The target is a PepSY domain-containing protein from Chloroflexota, possibly a single domain of it: MSPSETASQAAQAELARRLNVSAEQIQVVSIESVEWPDASLGCPQPGQMYIQVITPGYKVTLSAAGQRYEVHTDLKGRAVMCR

The starting antibody Fv, numbered sequentially along each chain, is: VH: EVQLVESGGGLIQPGGSLRLSCVVSGFTFNIISLSWIRQAPGKGLEWVSVIYFSGTTYYADSVKGRFTISRDSSQNTLYLQMNSLRAEDTAVYYCAREYGGRIAWGQGTLVTVSS VL: DIQMTQSPSPLSASVGDRVTITCQASQDVSSFVNWYQQKPGKAPKLLIHDASTLAAGVPSRFSGSGSGTDFTFTISSLQPEDIATYYCQQSNSYPYTFGGGTKVEIK

The two are predicted to dock like this:
Amino acid sequence: MSPSETASQAAQAELARRLNVSAEQIQVVSIESVEWPDASLGCPQPGQMYIQVITPGYKVTLSAAGQRYEVHTDLKGRAVMCR
Amino acid sequence: EVQLVESGGGLIQPGGSLRLSCVVSGFTFNIISLSWIRQAPGKGLEWVSVIYFSGTTYYADSVKGRFTISRDSSQNTLYLQMNSLRAEDTAVYYCAREYGGRIAWGQGTLVTVSS
Amino acid sequence: DIQMTQSPSPLSASVGDRVTITCQASQDVSSFVNWYQQKPGKAPKLLIHDASTLAAGVPSRFSGSGSGTDFTFTISSLQPEDIATYYCQQSNSYPYTFGGGTKVEIK
Repeated sequence: MSPSETASQAAQAELARRLNVSAEQIQVVSIESVEWPDASLGCPQPGQMYIQVITPGYKVTLSAAGQRYEVHTDLKGRAVMCR
Repeated sequence: EVQLVESGGGLIQPGGSLRLSCVVSGFTFNIISLSWIRQAPGKGLEWVSVIYFSGTTYYADSVKGRFTISRDSSQNTLYLQMNSLRAEDTAVYYCAREYGGRIAWGQGTLVTVSS
Repeated sequence: DIQMTQSPSPLSASVGDRVTITCQASQDVSSFVNWYQQKPGKAPKLLIHDASTLAAGVPSRFSGSGSGTDFTFTISSLQPEDIATYYCQQSNSYPYTFGGGTKVEIK
């Protein structure tokens, strides 16, 4: 599987878990390559320290029930949502 | 680079039907969500409909039941079937793709609904 | 549906003026607001996405800010080629909705 396919699947799984829905209820809108400034993947949490290494990944835009969600990934399928 | 070229606009009487086409090039058609957005003369922009890679569709309330969005992957073409046309449907219709919530626009095709 | 209320409309300004356009969403849209420029007879062109990020190739005199419900678009020094209508758009939820537009004219 390509890194973008891995990222898309990880993002859909993370959103599905967050919303308690099946992956079939989630639409992929876009997948964009991003170089995150650190290991937080653009979603730093207060009081946490992150390795300051540019981290290649993806910004995955998803739709569920017509609402937009944004999931940030690295190349290996780690997925985070800032909110 | 993705290019979007609309066609099929024209003059039609109220109650009539018209099918708009949009030829998509430069990307695989099936990966991109595709939309129709319209602009009445001298007015603002109104989102009309979207179709996703999955085939799932959404419509603005103003066109539900009258308009159908579809696509033909073999010809890389997006369609908008417009039935029961009304004067208020008069607009330039843009084919559009979405990326990250942003919109990339075609050049538009004019639909005029008038007696 | 999320209503996007844009002001002023229209706007007249002189070359070199700072131009400010605001957009207010009827509910929280996070930072999911884009700004487009449209010249007569042309399709809209993206200038700003996600409230404040400048699109590729867009001059730095254009900027945006805001989150939640209140958003601002600014041209720091109006140029003759900036005569156009400007639209905000929320991308938080379908249907995506646009502001009513601000036609910017040179005095």

Every structure and binding outcome here is computed, and none has been measured.

True or false: the heavy-chain Y99N+G100L variant is predicted to bind less tightly than the starting design, our first reference.

Result: True. In the reference, CDR-H3 Y99 grazes target S30 and E32, while the G100 backbone hydrogen-bonds to target S30 and R68. The variant cannot be placed reliably. Leucine may crowd a backbone lying so close to the target, but either substitution could be responsible.

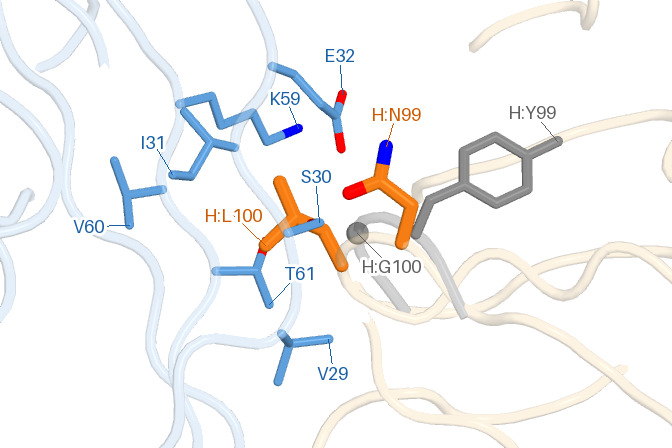
Heavy-chain Y99N+G100L laid onto the earlier pose near target S30, E32 and K59, with old side chains gray, new ones orange and target residues blue. Each close-up shows one of several predicted models, with close polar atoms joined by dashes; the description keeps to bonds found in a majority of the models.

Is predicted binding impaired by heavy-chain S33Y+G100Y+R102I?

Result: Yes, impaired, and the pose is uncertain. Tyrosines replace G100 and S33, a small CDR-H1 residue beside target V29. Isoleucine cannot keep R102's salt bridge to target E32. Added bulk and lost charge are both plausible causes.

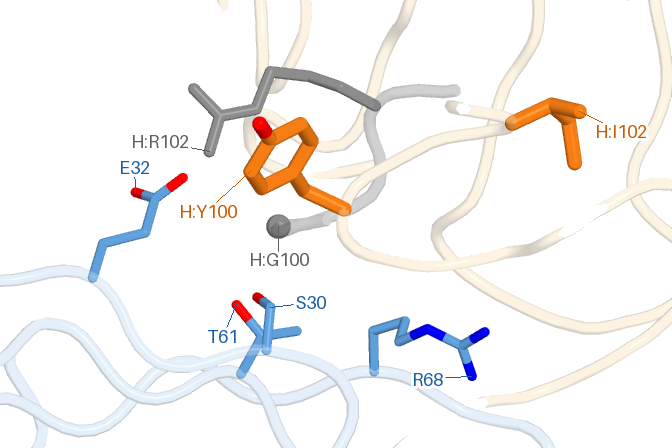
Heavy-chain G100Y and R102I near target S30, E32 and R68.

Can you tell me whether modelled binding gets worse or better with heavy-chain Y52L+G100Y?

Result: Worse, most likely. Leucine removes the CDR-H2 ring resting against target Q27, and tyrosine again displaces the hydrogen-bonding glycine. Without a dependable pose, the two effects cannot be separated.

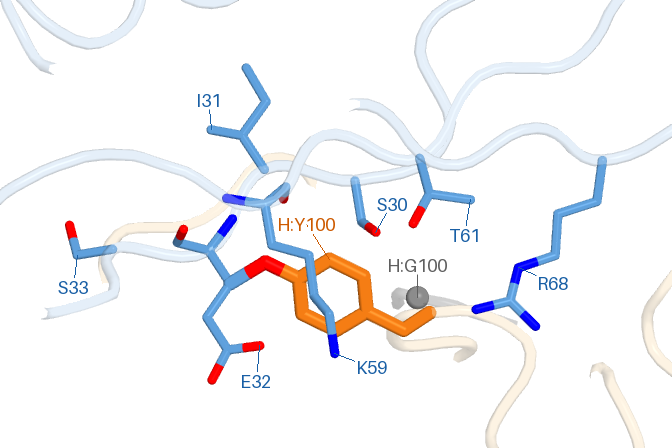
Heavy-chain G100Y near target S30, E32 and R68.

True or false: heavy-chain T56N with light-chain F32W+S93T is predicted to bind less tightly than the reference.

Result: False; it is predicted to bind more tightly and becomes the reference. Heavy-chain T56 only leaned on target Q27, whereas asparagine's amide adds a hydrogen bond. Light-chain W32 lies against target R68 as phenylalanine did, offering a broader ring to the positive charge. Light-chain 93 stays peripheral, and heavy-chain S33 gains hydrogen bonds to the target V29 backbone. No single substitution can claim the credit.

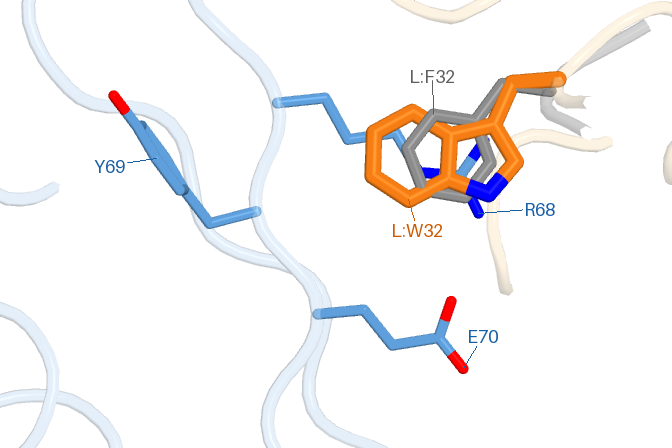
Light-chain F32W near target R68, Y69 and E70.

Is predicted binding impaired by heavy-chain Y99S+G101L with light-chain N92R?

Result: Yes, severely. Heavy-chain S99 hydrogen-bonds to target E32 where tyrosine had nestled against it. L101 also engages E32, whereas glycine only skimmed target T61 and R68. Light-chain R92 keeps the backbone bond to R68. These contacts do not explain the drop, though losing the ring or a flexible glycine may matter.

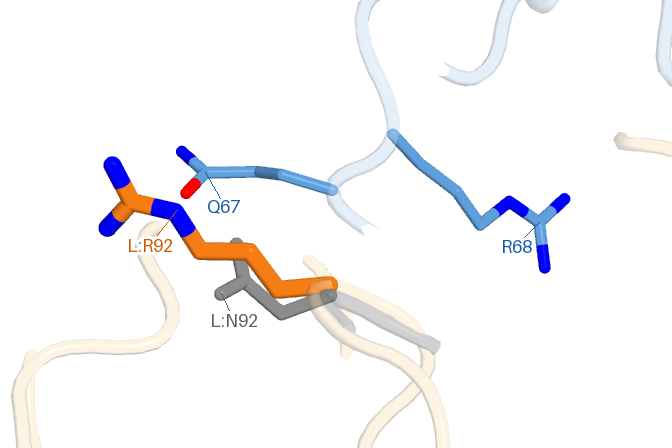
Light-chain N92R near target Q67 and R68.

Does modelled binding get worse or better with heavy-chain Y99R and light-chain W32G?

Result: Much worse, most likely, with no trustworthy pose. Arginine might seem a natural partner for target E32, but the variant gives up both the ring beside E32 and the ring against target R68. Those aromatic surfaces probably help seat the antibody.

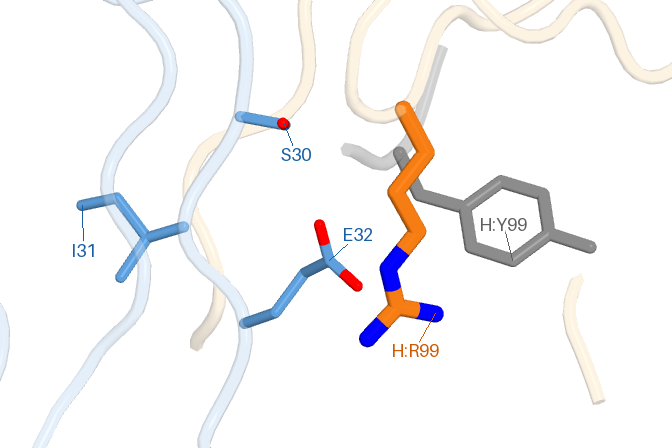
Heavy-chain Y99R near target S30, I31 and E32.

True or false: heavy-chain G100Q with light-chain Y94Q is predicted to weaken binding.

Result: True. Heavy-chain Q100 touches target E32 and K59 and keeps the backbone bond to R68, but loses those to S30 and E32. Heavy-chain R102's salt bridge disappears too. Light-chain Q94 retains its backbone bond to target G66 and adds a hydrogen bond to S63, apparently too little to compensate.

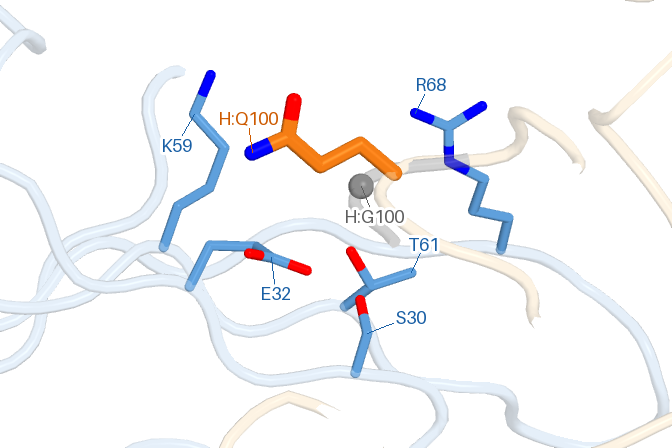
Heavy-chain G100Q near target S30, E32, K59 and R68.

Is predicted binding impaired by heavy-chain Y52D+S54V?

Result: Yes, greatly, and no reliable pose emerges. Y52 covered target Q27, V29 and S63, and S54 hydrogen-bonded to Q27. Aspartate brings a small charged group to a partly hydrophobic patch, and valine has no hydroxyl, so both may contribute.

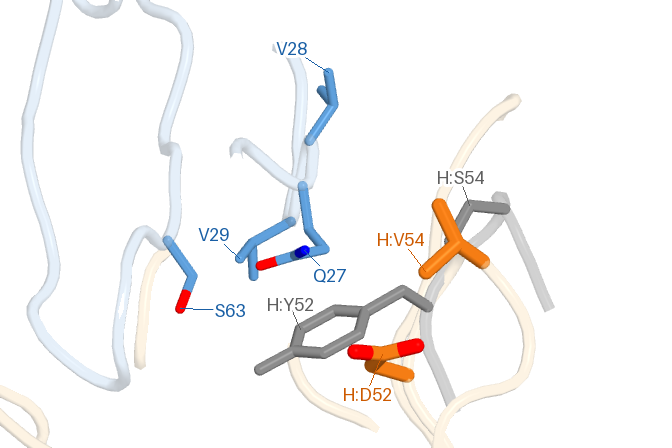
Heavy-chain Y52D and S54V near target Q27, V29 and S63.

Can you tell me whether modelled binding gets worse or better with heavy-chain I31H?

Result: Better, most likely, and this variant becomes the reference. The CDR-H1 isoleucine rested against target V28 and I31. Histidine keeps the contact with target I31 and adds a backbone-to-backbone hydrogen bond there. This lone substitution may let the loop sit more snugly along the target's strand.

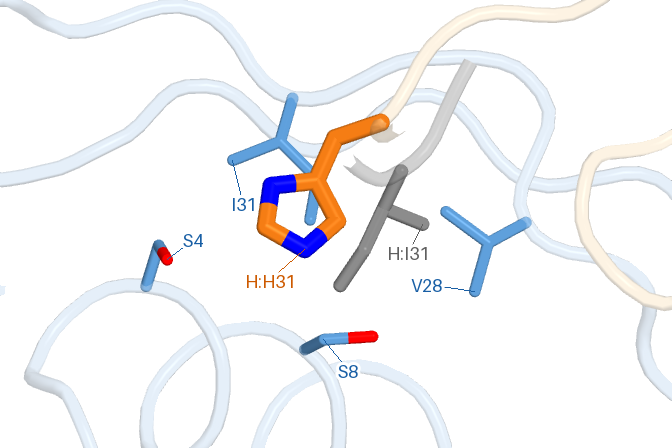
Heavy-chain I31H near target S4, V28 and I31.

True or false: heavy-chain H31D+Y99T+R102T is predicted to bind less tightly than the reference.

Result: True. Aspartate loses histidine's hold on target I31, and T102 loses the salt bridge to target E32; neither finds a lasting partner. T99 still touches E32. The lost anchors are a likely explanation.

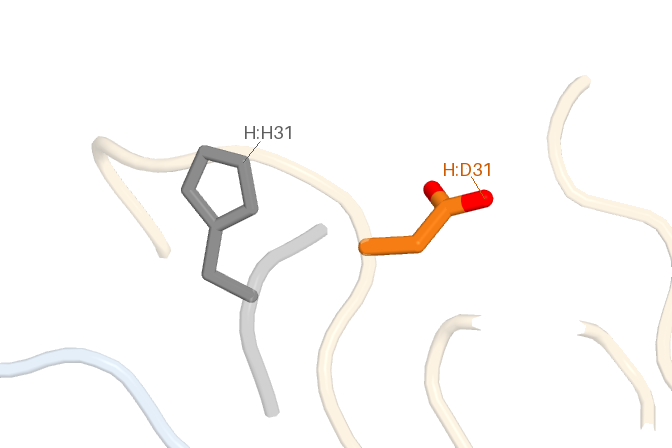
Heavy-chain H31D, with the old binder laid onto the new pose and no target residue close enough to draw.

Is predicted binding impaired by heavy-chain E98D+G100T with light-chain W32F?

Result: Yes, sharply, and the placement is unreliable. Heavy-chain E98 only brushed target V29 and S30, and light-chain phenylalanine already lay against target R68 in the starting design. Suspicion therefore falls on branched threonine at the closely bonded glycine, though this variant cannot prove it.

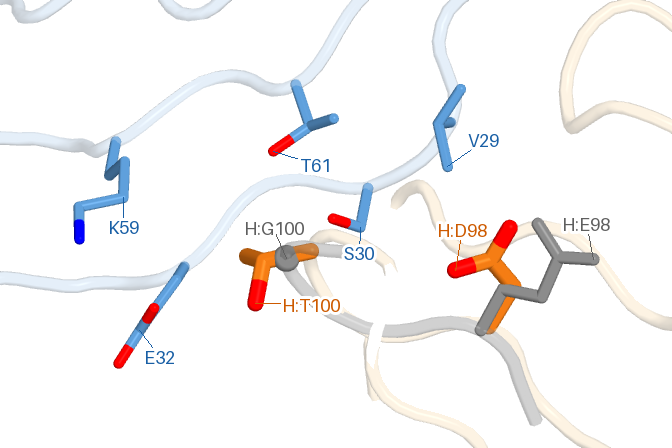
Heavy-chain E98D and G100T near target V29, S30 and E32.

Does modelled binding get worse or better with heavy-chain S54Q+Y99G?

Result: Far worse, most likely. The longer Q54 trades serine's hydrogen bond with target Q27 for one to the V28 backbone. G99 loses the ring's contact with target E32, although heavy-chain G100 gains a backbone bond there. The new bonds do not appear to repay the losses.

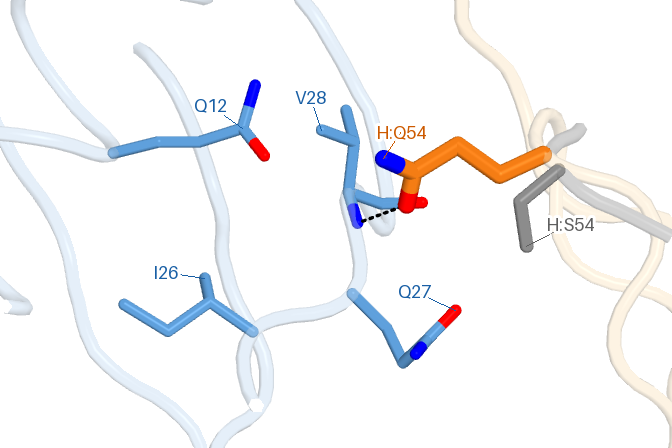
Heavy-chain S54Q near target Q27 and V28.

True or false: heavy-chain Y99G alone is predicted to weaken binding.

Result: True. Glycine only grazes target S30 and E32, so the ring probably supplies useful contact or steadies the loop. The drop is smaller than with S54Q included, suggesting that glutamine carried its own cost in that setting.

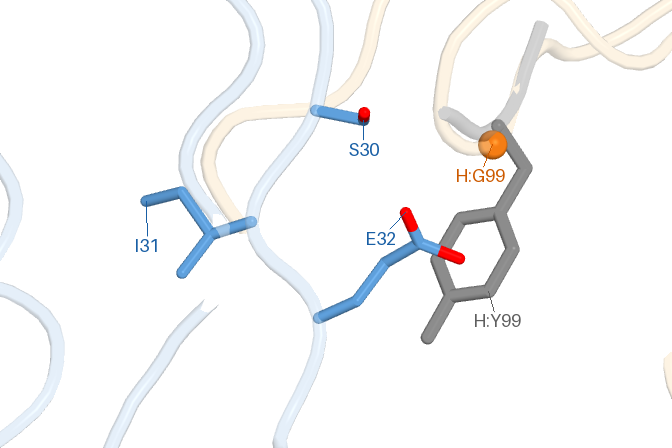
Heavy-chain Y99G near target S30, I31 and E32.

Is predicted binding impaired by heavy-chain I32N+F53I?

Result: Not at all; it is enhanced, and this variant becomes the reference. F53 had no persistent target contact, but I53 lies along target V28, V29, S30 and I31 and bonds backbone-to-backbone with V28. A compact hydrophobic side chain may fit this strand better. Heavy-chain 32 remains marginal, while H31 gains a hydrogen bond to target S4 and G100 one to E32. The contacts point to I53, but N32 could help shape its loop.

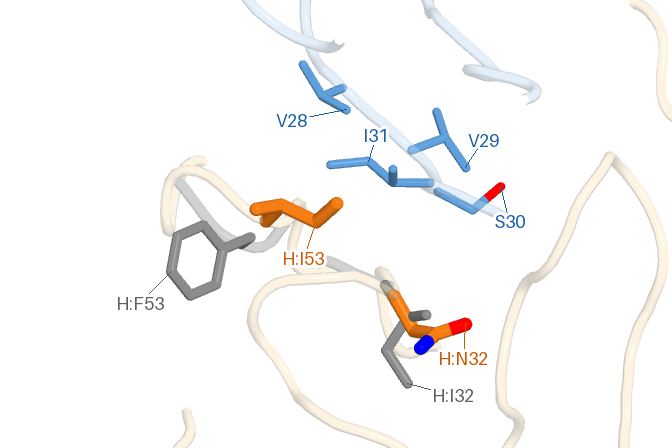
Heavy-chain I32N and F53I near target V28, V29, S30 and I31.

Can you tell me whether modelled binding gets worse or better with heavy-chain S54Q and light-chain S91D+T93R?

Result: Most likely neither, so the reference stays. In CDR-L3, D91 turns a hydrogen bond with target R68 into a salt bridge, and R93 and N92 gain hydrogen bonds to target Q67. Meanwhile heavy-chain Q54 gives up the Q27 bond to rest against target V28, and G100 loses its E32 bond. Gains and losses may cancel.

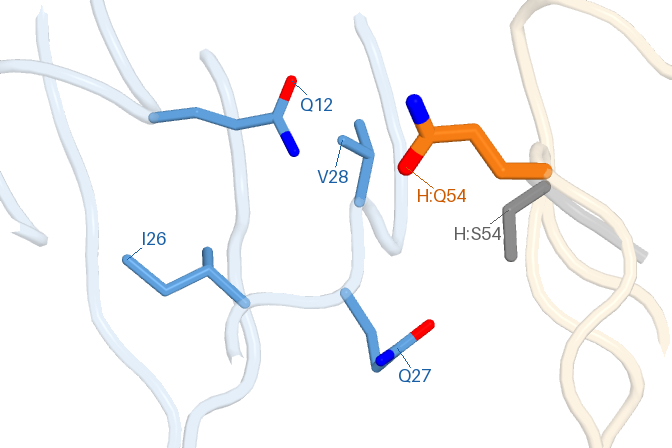
Heavy-chain S54Q near target Q27 and V28.

True or false: heavy-chain Y99F with light-chain N92K+T93S is predicted to bind less tightly than the reference.

Result: False; predicted binding is roughly equal, and the reference stays. Heavy-chain F99 skims target S30 and E32 as tyrosine now does, suggesting that the hydroxyl is dispensable. Light-chain K92 keeps the bond to target R68, which needs only backbone atoms. Light-chain S93 settles against target Q67, while heavy-chain G100 loses its E32 bond.

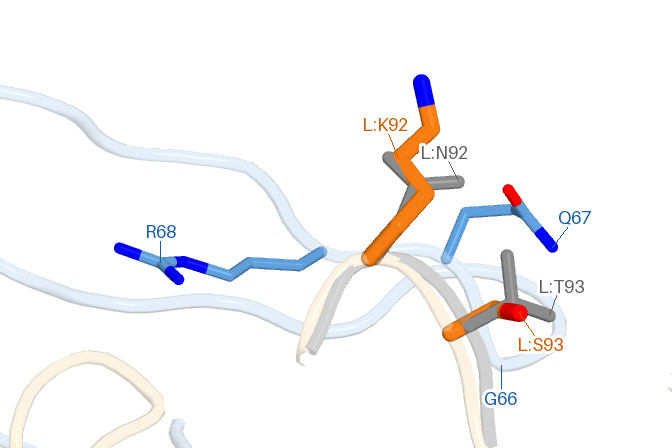
Light-chain N92K and T93S near target G66, Q67 and R68.

Is predicted binding impaired by heavy-chain G100S?

Result: Yes, severely. Serine keeps the backbone bonds to target S30 and R68 and reaches E32 through its side chain instead, while heavy-chain S33 loses a hydrogen bond to the target V28 backbone. Such modest shifts hardly explain so large a drop. The loop may need glycine's tiny size or its unusual backbone freedom, which would fit every replacement tried here.

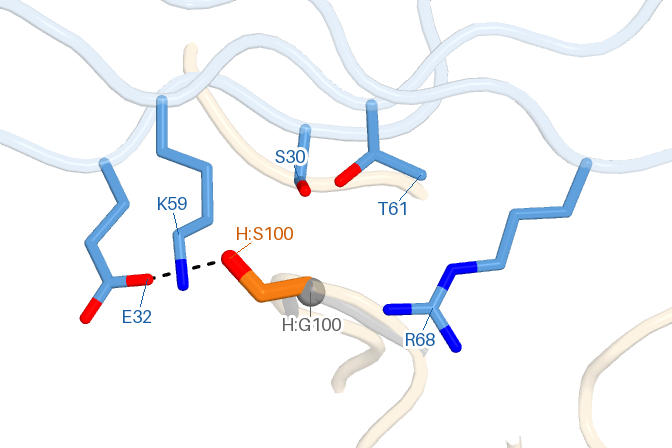
Heavy-chain G100S near target S30, E32 and R68.

The best design carries heavy-chain I31H+I32N+F53I+T56N and light-chain F32W+S93T. It has a confidently modelled interface and is predicted to bind far better than the start: VH: EVQLVESGGGLIQPGGSLRLSCVVSGFTFNHNSLSWIRQAPGKGLEWVSVIYISGNTYYADSVKGRFTISRDSSQNTLYLQMNSLRAEDTAVYYCAREYGGRIAWGQGTLVTVSS VL: DIQMTQSPSPLSASVGDRVTITCQASQDVSSWVNWYQQKPGKAPKLLIHDASTLAAGVPSRFSGSGSGTDFTFTISSLQPEDIATYYCQQSNTYPYTFGGGTKVEIK

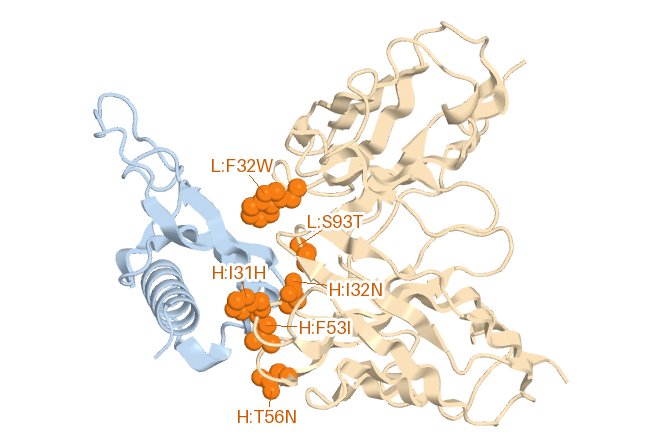
The final complex, target pale blue and binder pale orange, with side chains that differ from the start as orange spheres.

What does this target want from a binder? Along its strand from Q27 to E32, the predictions favor close backbone hydrogen bonding by heavy-chain H31, S33 and the compact, hydrophobic I53. They favor aromatic heavy-chain Y52 over target Q27 and V29, with small polar S54 and N56 bonding to Q27. In CDR-H3, they favor a ring at 99, positive R102 opposite target E32 and, most clearly, glycine at 100.

Around target R68, the favored arrangement has light-chain W32 supplying an aromatic face, D50 a negative charge and S91 a hydrogen bond. The backbones of light-chain N92 and Y94 hold target R68 and G66, and light-chain 92 and 93 appear to tolerate some variation.

The predictions argue against any side chain at heavy-chain 100 and against removing the ring at 99. Less certainly, since these changes came in combinations, they discourage losing heavy-chain R102 or the rings at heavy-chain 52 and light-chain 32. An added hydrogen bond is not enough to justify disturbing those positions.